The binder covers a largely helical surface on a carboxymuconolactone decarboxylase-like domain-containing protein from unclassified candidate division NC10. Nonpolar side chains line this surface, with charged ones around its edges. All structures and outcomes here come from computer models, and none has been measured.

Target sequence: MKERIILLAALAEAVAGGQPHRFEGLVKAAYEAGADREDLLTAVEIGRVIGEVSGPVLTEARATVQAWQWMVVHHLTHRANVEAKTRRRERWALSIPR

Starting binder, an 82-residue minibinder: SDKEERKEIIKAIIMAVIRYVIERLKSASAGSDEEKKKSRIKEFKKRIKKRFDELAKEQGSLSADDYRDAVEDALKKFDKNA

The predicted pose of the binder on its target:
């Protein structure tokens, strides 16, 4: 939890500071530390709200999180996968109205 | 359990970003007088309260109180250190 929070905070700071070159590395590192998509989007939105960032910066941050979703699918294939897939599906399903 | 974990994550992220922006405002105003620096920080504090209402509306969530609590905690901590 502590590593995940530090990396999510760093992502929010990068968003707030308009530093899109840092998004991919921070998103990847936060994912590897246990962040899920909701955590990442929350960090992006908090950075946006507090930092008054422009639309292009916000668009790039959201696009980076979406690319992370692609990487999560690839990573789940490597990790044998049913457990991570099930946990991810449950979390996704709970956050999206059916 | 998930609710308390999310509150901790939100609180920590909000604290860090508020600190970051305040430090940026201080740095950007280093050549300015103290009244302009204080005014910019005061404007920032008002703006973030308004903006967190917008965030809660966008998500349609019950998190508005969690966000406001975290903002208040962060601002109190900054005031003590300032």
């Amino acid at each position: 939890m502590k590593e995940r929070i530090i990396l999510l905070a760093a992502l929010a700071e990068a968003v707030a500071g308009g530093q899109p070159h840092r998004f991919e590395g921070l998103v990847k590192a936060a994912y590897e530390a246990g962040a899920d998509r909701e955590d990442l989007l929350t960090a992006v939105e908090i950075g946006r709200v507090i930092g008054e960032v422009s639309g292009p910066v916000l668009t790039e941050a959201r696009a980076t999180v979406q690319a992370w979703q692609w990487m999560v699918v690839h990573h789940l294939t490597h990790r044998a996968n049913v457990e991570a897939k099930t946990r991810r599906r449950e979390r996704w399903a709970l956050s999206i109205p059916r | 359990s998930d609710k308390e974990e999310r509150k901790e994550i939100i609180k920590a992220i909000i604290m860090a970003v508020i600190r970051y922006v305040i430090e940026r405002l201080k740095s950007a105003s280093a050549g300015s007088d103290e009244e302009k620096k204080k005014s910019r920080i005061k404007e920032f504090k008002k703006r973030i309260k308004k903006r967190f209402d917008e965030l809660a509306k966008e998500q349609g969530s019950l998190s508005a109180d969690d966000y406001r609590d975290a903002v208040e905690d962060a601002l109190k901590k900054f005031d003590k250190n300032a």

Binder helix 1 lies across target Ile5, Ala12, Ile46 and Ile50, while helix 2 meets target Val49 and Ile50. Each mutant is compared with the parent sequence, meaning the best design so far. Residues belong to the binder unless marked as the target's.

Problem: In helix 1, Ala16 grazes target Ala9 and Glu13, and Arg24 hydrogen-bonds to the backbone of target Ala16. Phe52 in helix 2 rests on target Val49 and Ile50. What does A16K/R24W/F52S do?

Solution: The predicted effect is negative. Lys16 leans more fully on the same neighbors and Trp24 meets target Gly17 and Leu58, but Ser52 makes no lasting contact. Losing the phenyl ring and the hydrogen bond may outweigh those gains.

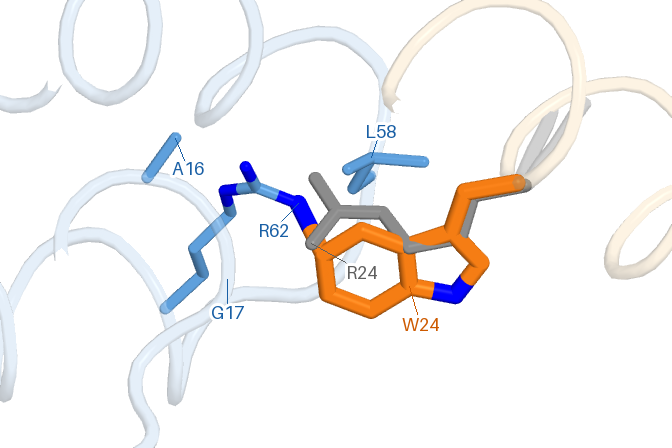
R24W near target Ala16, Gly17, Leu58 and Arg62, with the old binder overlaid on the new pose, the old side chain gray, the new one orange and target residues blue. Here and below, any dashes link polar atoms that lie close in one sampled model; the text follows the consensus of the predictions, so the two can differ.

Problem: Ser29 in helix 1 is clear of the target, and Phe44 in helix 2 touches target Ile50. How does S29H/F44L fare?

Solution: With a positive predicted effect, it becomes the parent sequence. Leu44 meets target Ser54 and Val57, His29 brushes Val57, and Leu25 gains target Val57 and Leu58, although Ile48 leaves target Ile50. The smaller leucine may let the binder settle onto this additional patch.

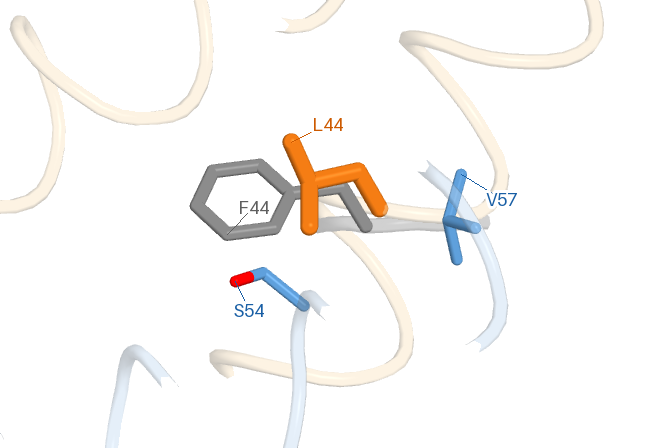
F44L beside target Ser54 and Val57, with the old binder overlaid on the new pose.

Problem: Val17 in helix 1 sits against target Ala12 and Ile50, and Glu43 in helix 2 against target Val57. What follows from V17A/E43R?

Solution: The predicted effect is strongly negative. Ala17 keeps the same neighbors, while Arg43 and Arg47 lose target Val57. Alanine probably underfills a central nonpolar site, though the two mutations are not separated here.

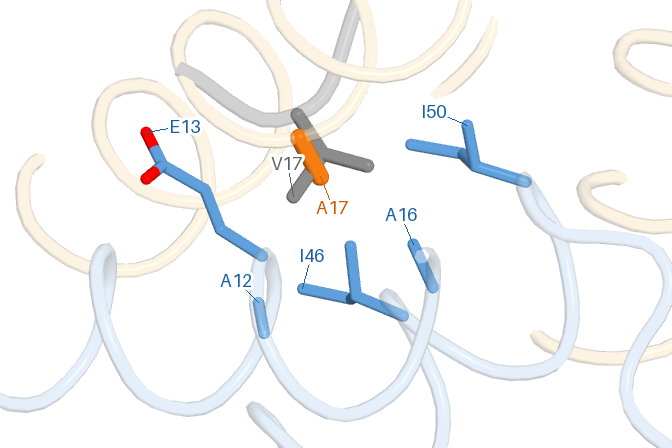
V17A among target Ala12, Glu13, Ala16, Ile46 and Ile50.

Problem: Ala12 in helix 1 only skims target Ile5. What happens when it is enlarged alongside the previous pair, in A12L/V17A/E43R?

Solution: A large negative effect is predicted. Leu12 reaches target Ile5, but Ala17 makes only glancing contacts, Arg43 makes none that last, and Leu25 loses target Val57 and Leu58. Bulk at position 12 apparently cannot replace bulk at 17.

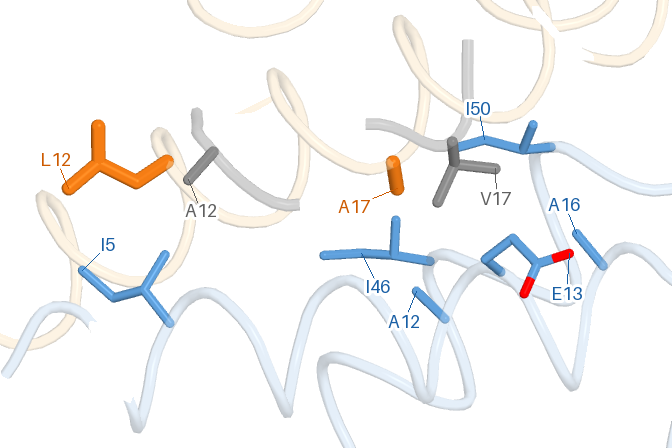
V17A and A12L near target Ile5, Ala12, Ile46 and Ile50.

Problem: Ile9 in helix 1 contacts target Ile5. In helix 2, Arg47 touches target Val57, and Phe52 covers target Val49 and Ile50. What comes of I9A/R47N/F52H?

Solution: The predicted effect is sharply negative, and the binder cannot be placed reliably. Shrinking isoleucine and making the ring polar plausibly weaken hydrophobic packing, but no single mutation can be blamed.

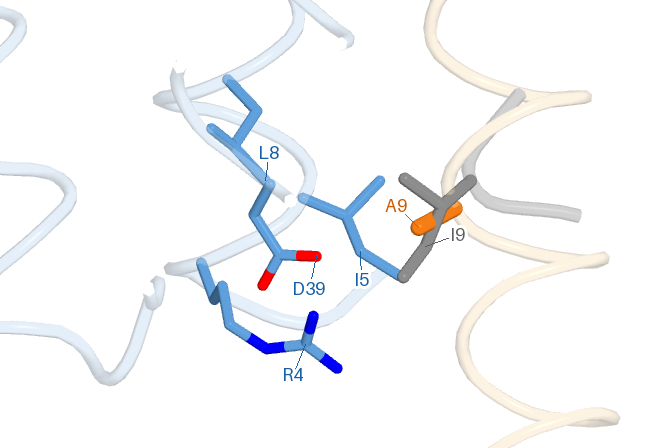
I9A near target Arg4, Ile5, Leu8 and Asp39.

Problem: Val21 in helix 1 meets target Ile50 and Ser54, and Leu44 meets target Ser54 and Val57. How does V21T/L44F compare?

Solution: Its predicted effect is negative by a wide margin. Thr21 and Phe44 both touch target Ile50 but miss Ser54, and Leu25 leaves target Val57 and Leu58. Threonine brings a hydroxyl to a greasy site, and the restored ring may undo the earlier settling.

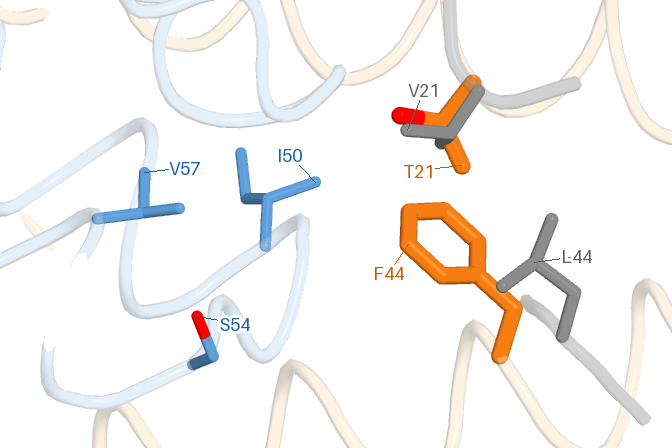
V21T and L44F with target Ile50, Ser54 and Val57.

Problem: Glu43 lies against target Val57, whereas Leu62 in helix 3 has no regular target partner. What about E43R/L62E?

Solution: Here the predicted effect is negative. Neither new side chain engages the target, and Arg47 shifts from target Val57 to Val53. The contacts offer little explanation. The deficit is smaller than in the V17A mutants, which casts suspicion on Ala17 there.

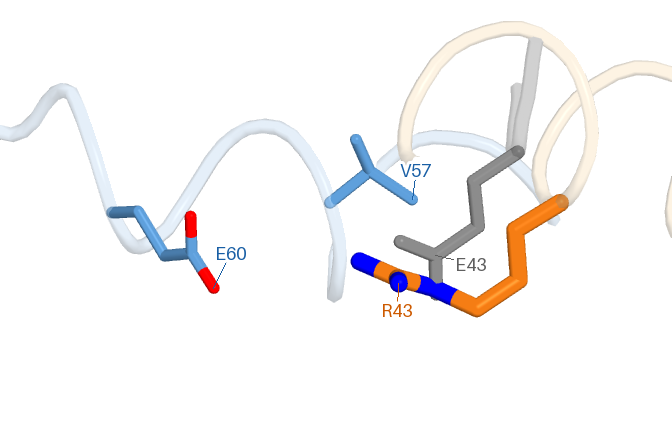
E43R near target Val57 and Glu60.

Problem: Glu5 in helix 1 touches target Met1 and forms a salt bridge with target Arg4. Phe52 covers target Val49 and Ile50, and Tyr67 in helix 3 contacts target Ile46. What does E5Q/F52V/Y67H do?

Solution: The predicted effect is heavily negative, leaving no trustworthy binding geometry. Glutamine cannot form the salt bridge, and both other replacements offer less nonpolar surface. Any of these losses could matter.

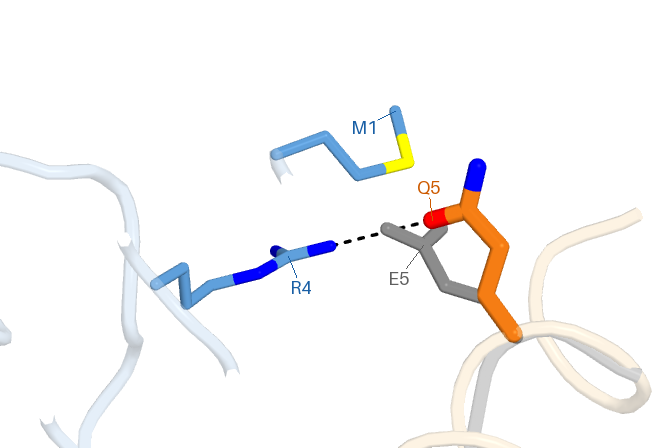
E5Q beside target Met1 and Arg4.

Problem: Ile13 in helix 1 nestles among target Leu8, Ala43 and Ile46, and Glu43 still touches target Val57. How does I13A/E43R fare?

Solution: The predicted effect is positive, and both mutations enter the parent sequence. Ala13 retains only target Ile46, and Arg43 has no stable partner. Ile9 moves from target Ile5 to Leu8 and Asp39, while Glu8 takes up target Ile5. Since E43R also appears in poorer mutants, the likelier explanation is that alanine lets helix 1 reseat.

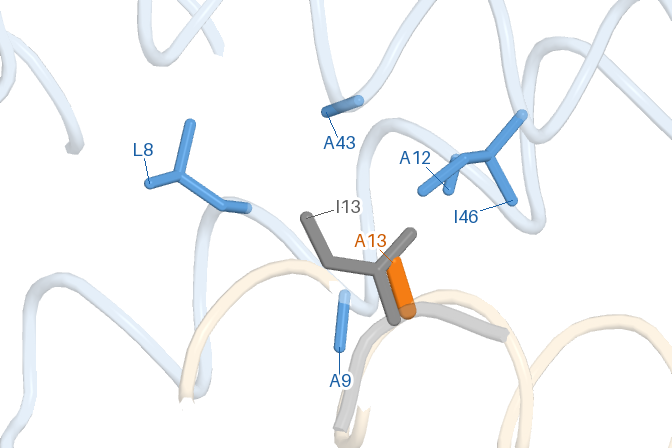
I13A among target Leu8, Ala9, Ala12, Ala43 and Ile46.

Problem: Arg24 now lies along target Leu58, and Gln59 in helix 2 hydrogen-bonds to target Glu45. What results from R24Y/Q59M?

Solution: A strongly negative effect is predicted. Tyr24 spreads over target Leu58, Ala61 and Arg62, but Met59 loses the hydrogen bond. Val17 leaves target Ile46, and Val21 and Ile48 leave target Ile50, suggesting that contact at the rim comes at the center's expense.

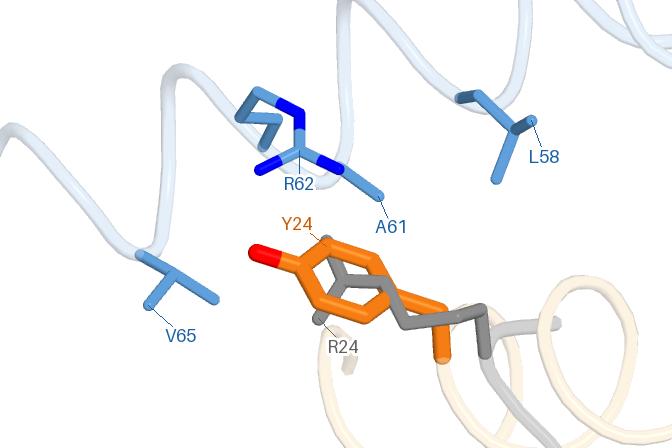
R24Y with target Leu58, Ala61, Arg62 and Val65.

Problem: In helix 1, Tyr20 covers target Glu13, Ala16 and Gly17, and Leu25 grazes target Val57. Leu44 now touches target Val53. What does Y20H/L25E/L44Y bring?

Solution: The predicted effect comes out negative. His20 hydrogen-bonds to target Glu13, and Tyr44 to the backbone of target Ile50, but Glu25 finds no partner and Val17 loses target Ile46. The new hydrogen bonds may not repay the lost nonpolar packing.

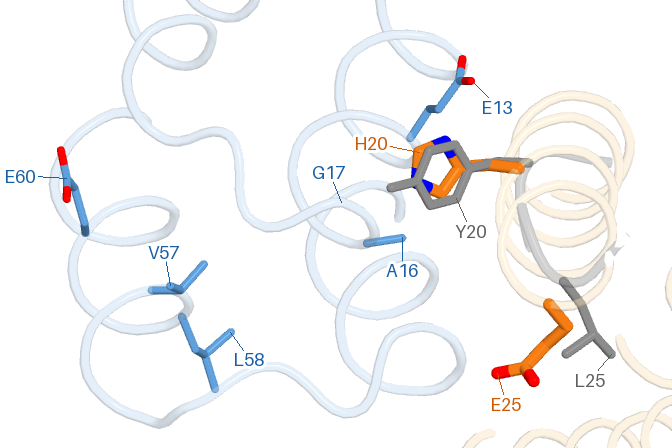
Y20H and L25E near target Glu13, Ala16, Gly17 and Val57.

Problem: Ala12 now rests against target Met1, and Leu25 lightly touches target Val57. How does A12L/L25I compare?

Solution: For this pair the predicted effect is strongly negative, with no dependable placement of the binder. Leucine may crowd the start of the target chain, and isoleucine, branched next to the backbone, may suit helix 1 less well.

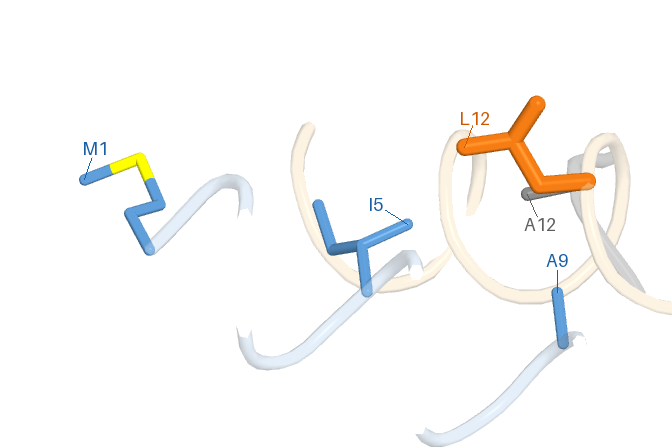
A12L near target Met1, Ile5 and Ala9.

Problem: Ile14 in helix 1 contacts target Ile46, and Ala12 remains beside target Met1. What happens with A12L/I14V?

Solution: Again the predicted effect is large and negative, and the model settles on no reliable arrangement. Every mutant containing Leu12 has fared much worse than its parent, which suggests limited room there, although the mutation is never tested alone.

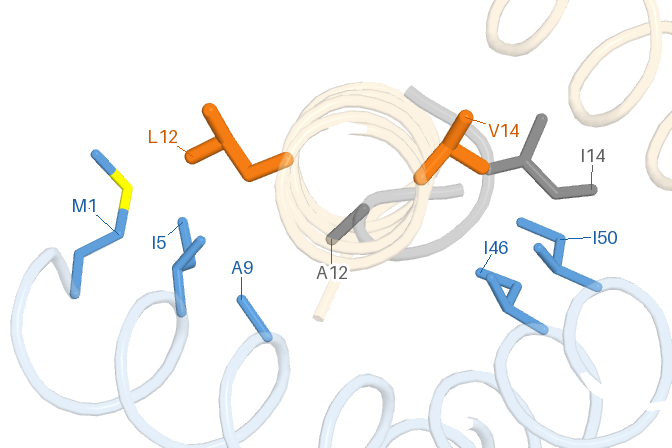
A12L and I14V with target Met1, Ile5, Ala9, Ile46 and Ile50.

Problem: Leu25 skims target Val57, and Leu44 sits against target Val53. What does L25I/L44F do?

Solution: It has a negative predicted effect. Ile25 disengages, Phe44 returns to target Ile50, and Val17 loses target Ile46. As with Tyr44, a ring at this position may hold helix 1 away from its central contacts.

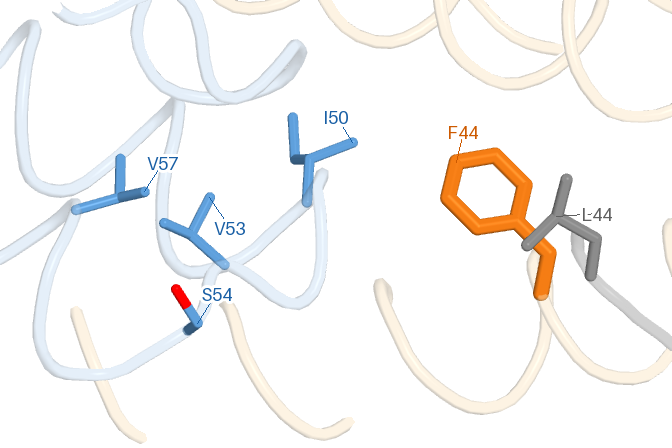
L44F near target Ile50, Val53, Ser54 and Val57.

Problem: Ile14 touches target Ile46, Tyr20 covers target Glu13, Ala16 and Gly17, and Asn81 in helix 3 stays off the target. What follows from I14V/Y20L/N81D?

Solution: A positive effect is predicted, making this the parent sequence. Val14 keeps target Ile46, Leu20 keeps target Glu13 and Ala16, and Asp81 remains out of contact. Arg24 gains a hydrogen bond to the backbone of target Gly17, perhaps using space that tyrosine vacated. Credit cannot be divided, but Val14 is evidently tolerated here, adding to the case against Leu12.

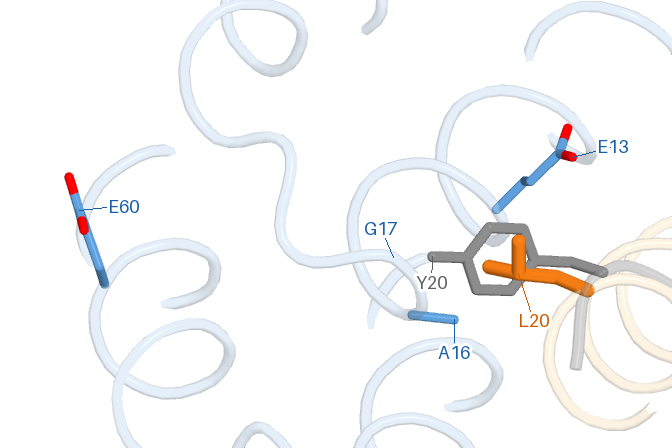
Y20L beside target Glu13, Ala16, Gly17 and Glu60.

Problem: Val14 contacts target Ile46, and Ile48 in helix 2 is back against target Ile50. How does V14L/I48L fare?

Solution: The predicted effect is strongly negative, so the parent sequence stays. Leu14 adds target Ile50 and Leu48 adds target Val53, yet Val17 and Tyr67 lose target Ile46, and Val21 loses target Ile50. The leucines probably displace neighbors that fitted well.

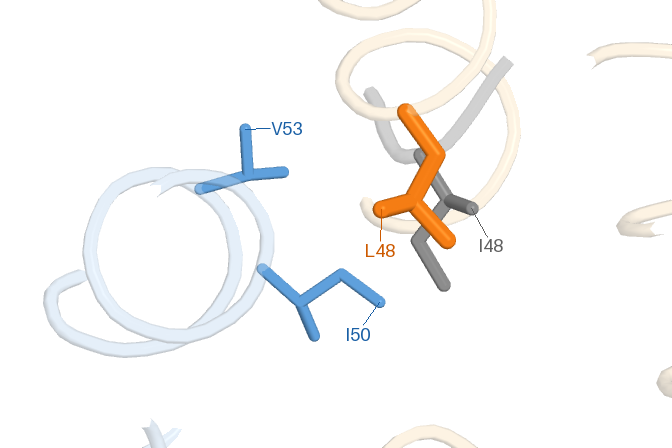
I48L with target Ile50 and Val53, with the old binder overlaid on the new pose.

The best design overall carries I13A/I14V/Y20L/S29H/E43R/F44L/N81D. It is predicted to be far better than the start, and its interface is modelled with confidence.

Final binder: SDKEERKEIIKAAVMAVIRLVIERLKSAHAGSDEEKKKSRIKRLKKRIKKRFDELAKEQGSLSADDYRDAVEDALKKFDKDA

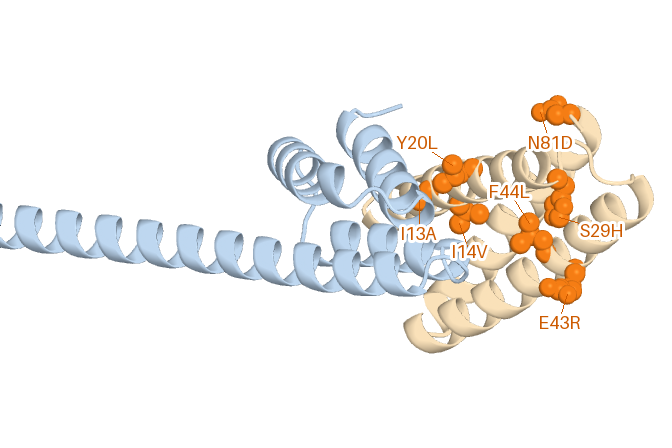
The final complex, with the target pale blue, the binder pale orange and side chains that differ from the start as orange spheres.

The predictions favor close nonpolar packing around target Ile46, Val49 and Ile50. Compact Ala13, Val14, Val17 and Val21 supply it from helix 1, supported by Ile48, Phe52 and Leu55 from helix 2 and Tyr67 from helix 3. Small Ala12 suits target Met1, Ile9 meets target Leu8, and leucine is preferred to a ring at position 44 and serves well at 20. Polar contacts belong at the rim, where Glu5 pairs with target Lys2 and Arg4, Arg6 with target Glu38, and Arg51 with target Glu52, while Arg24 hydrogen-bonds to the backbone of target Gly17.

Because every mutant combines mutations, the warnings are inferences. The predictions disfavor leucine at 12 or 14, alanine at 17, threonine at 21, aromatic rings at 24 or 44, and smaller or more polar replacements for Phe52. Above all, they disfavor added contacts that pull the binder's valines away from target Ile46 and Ile50.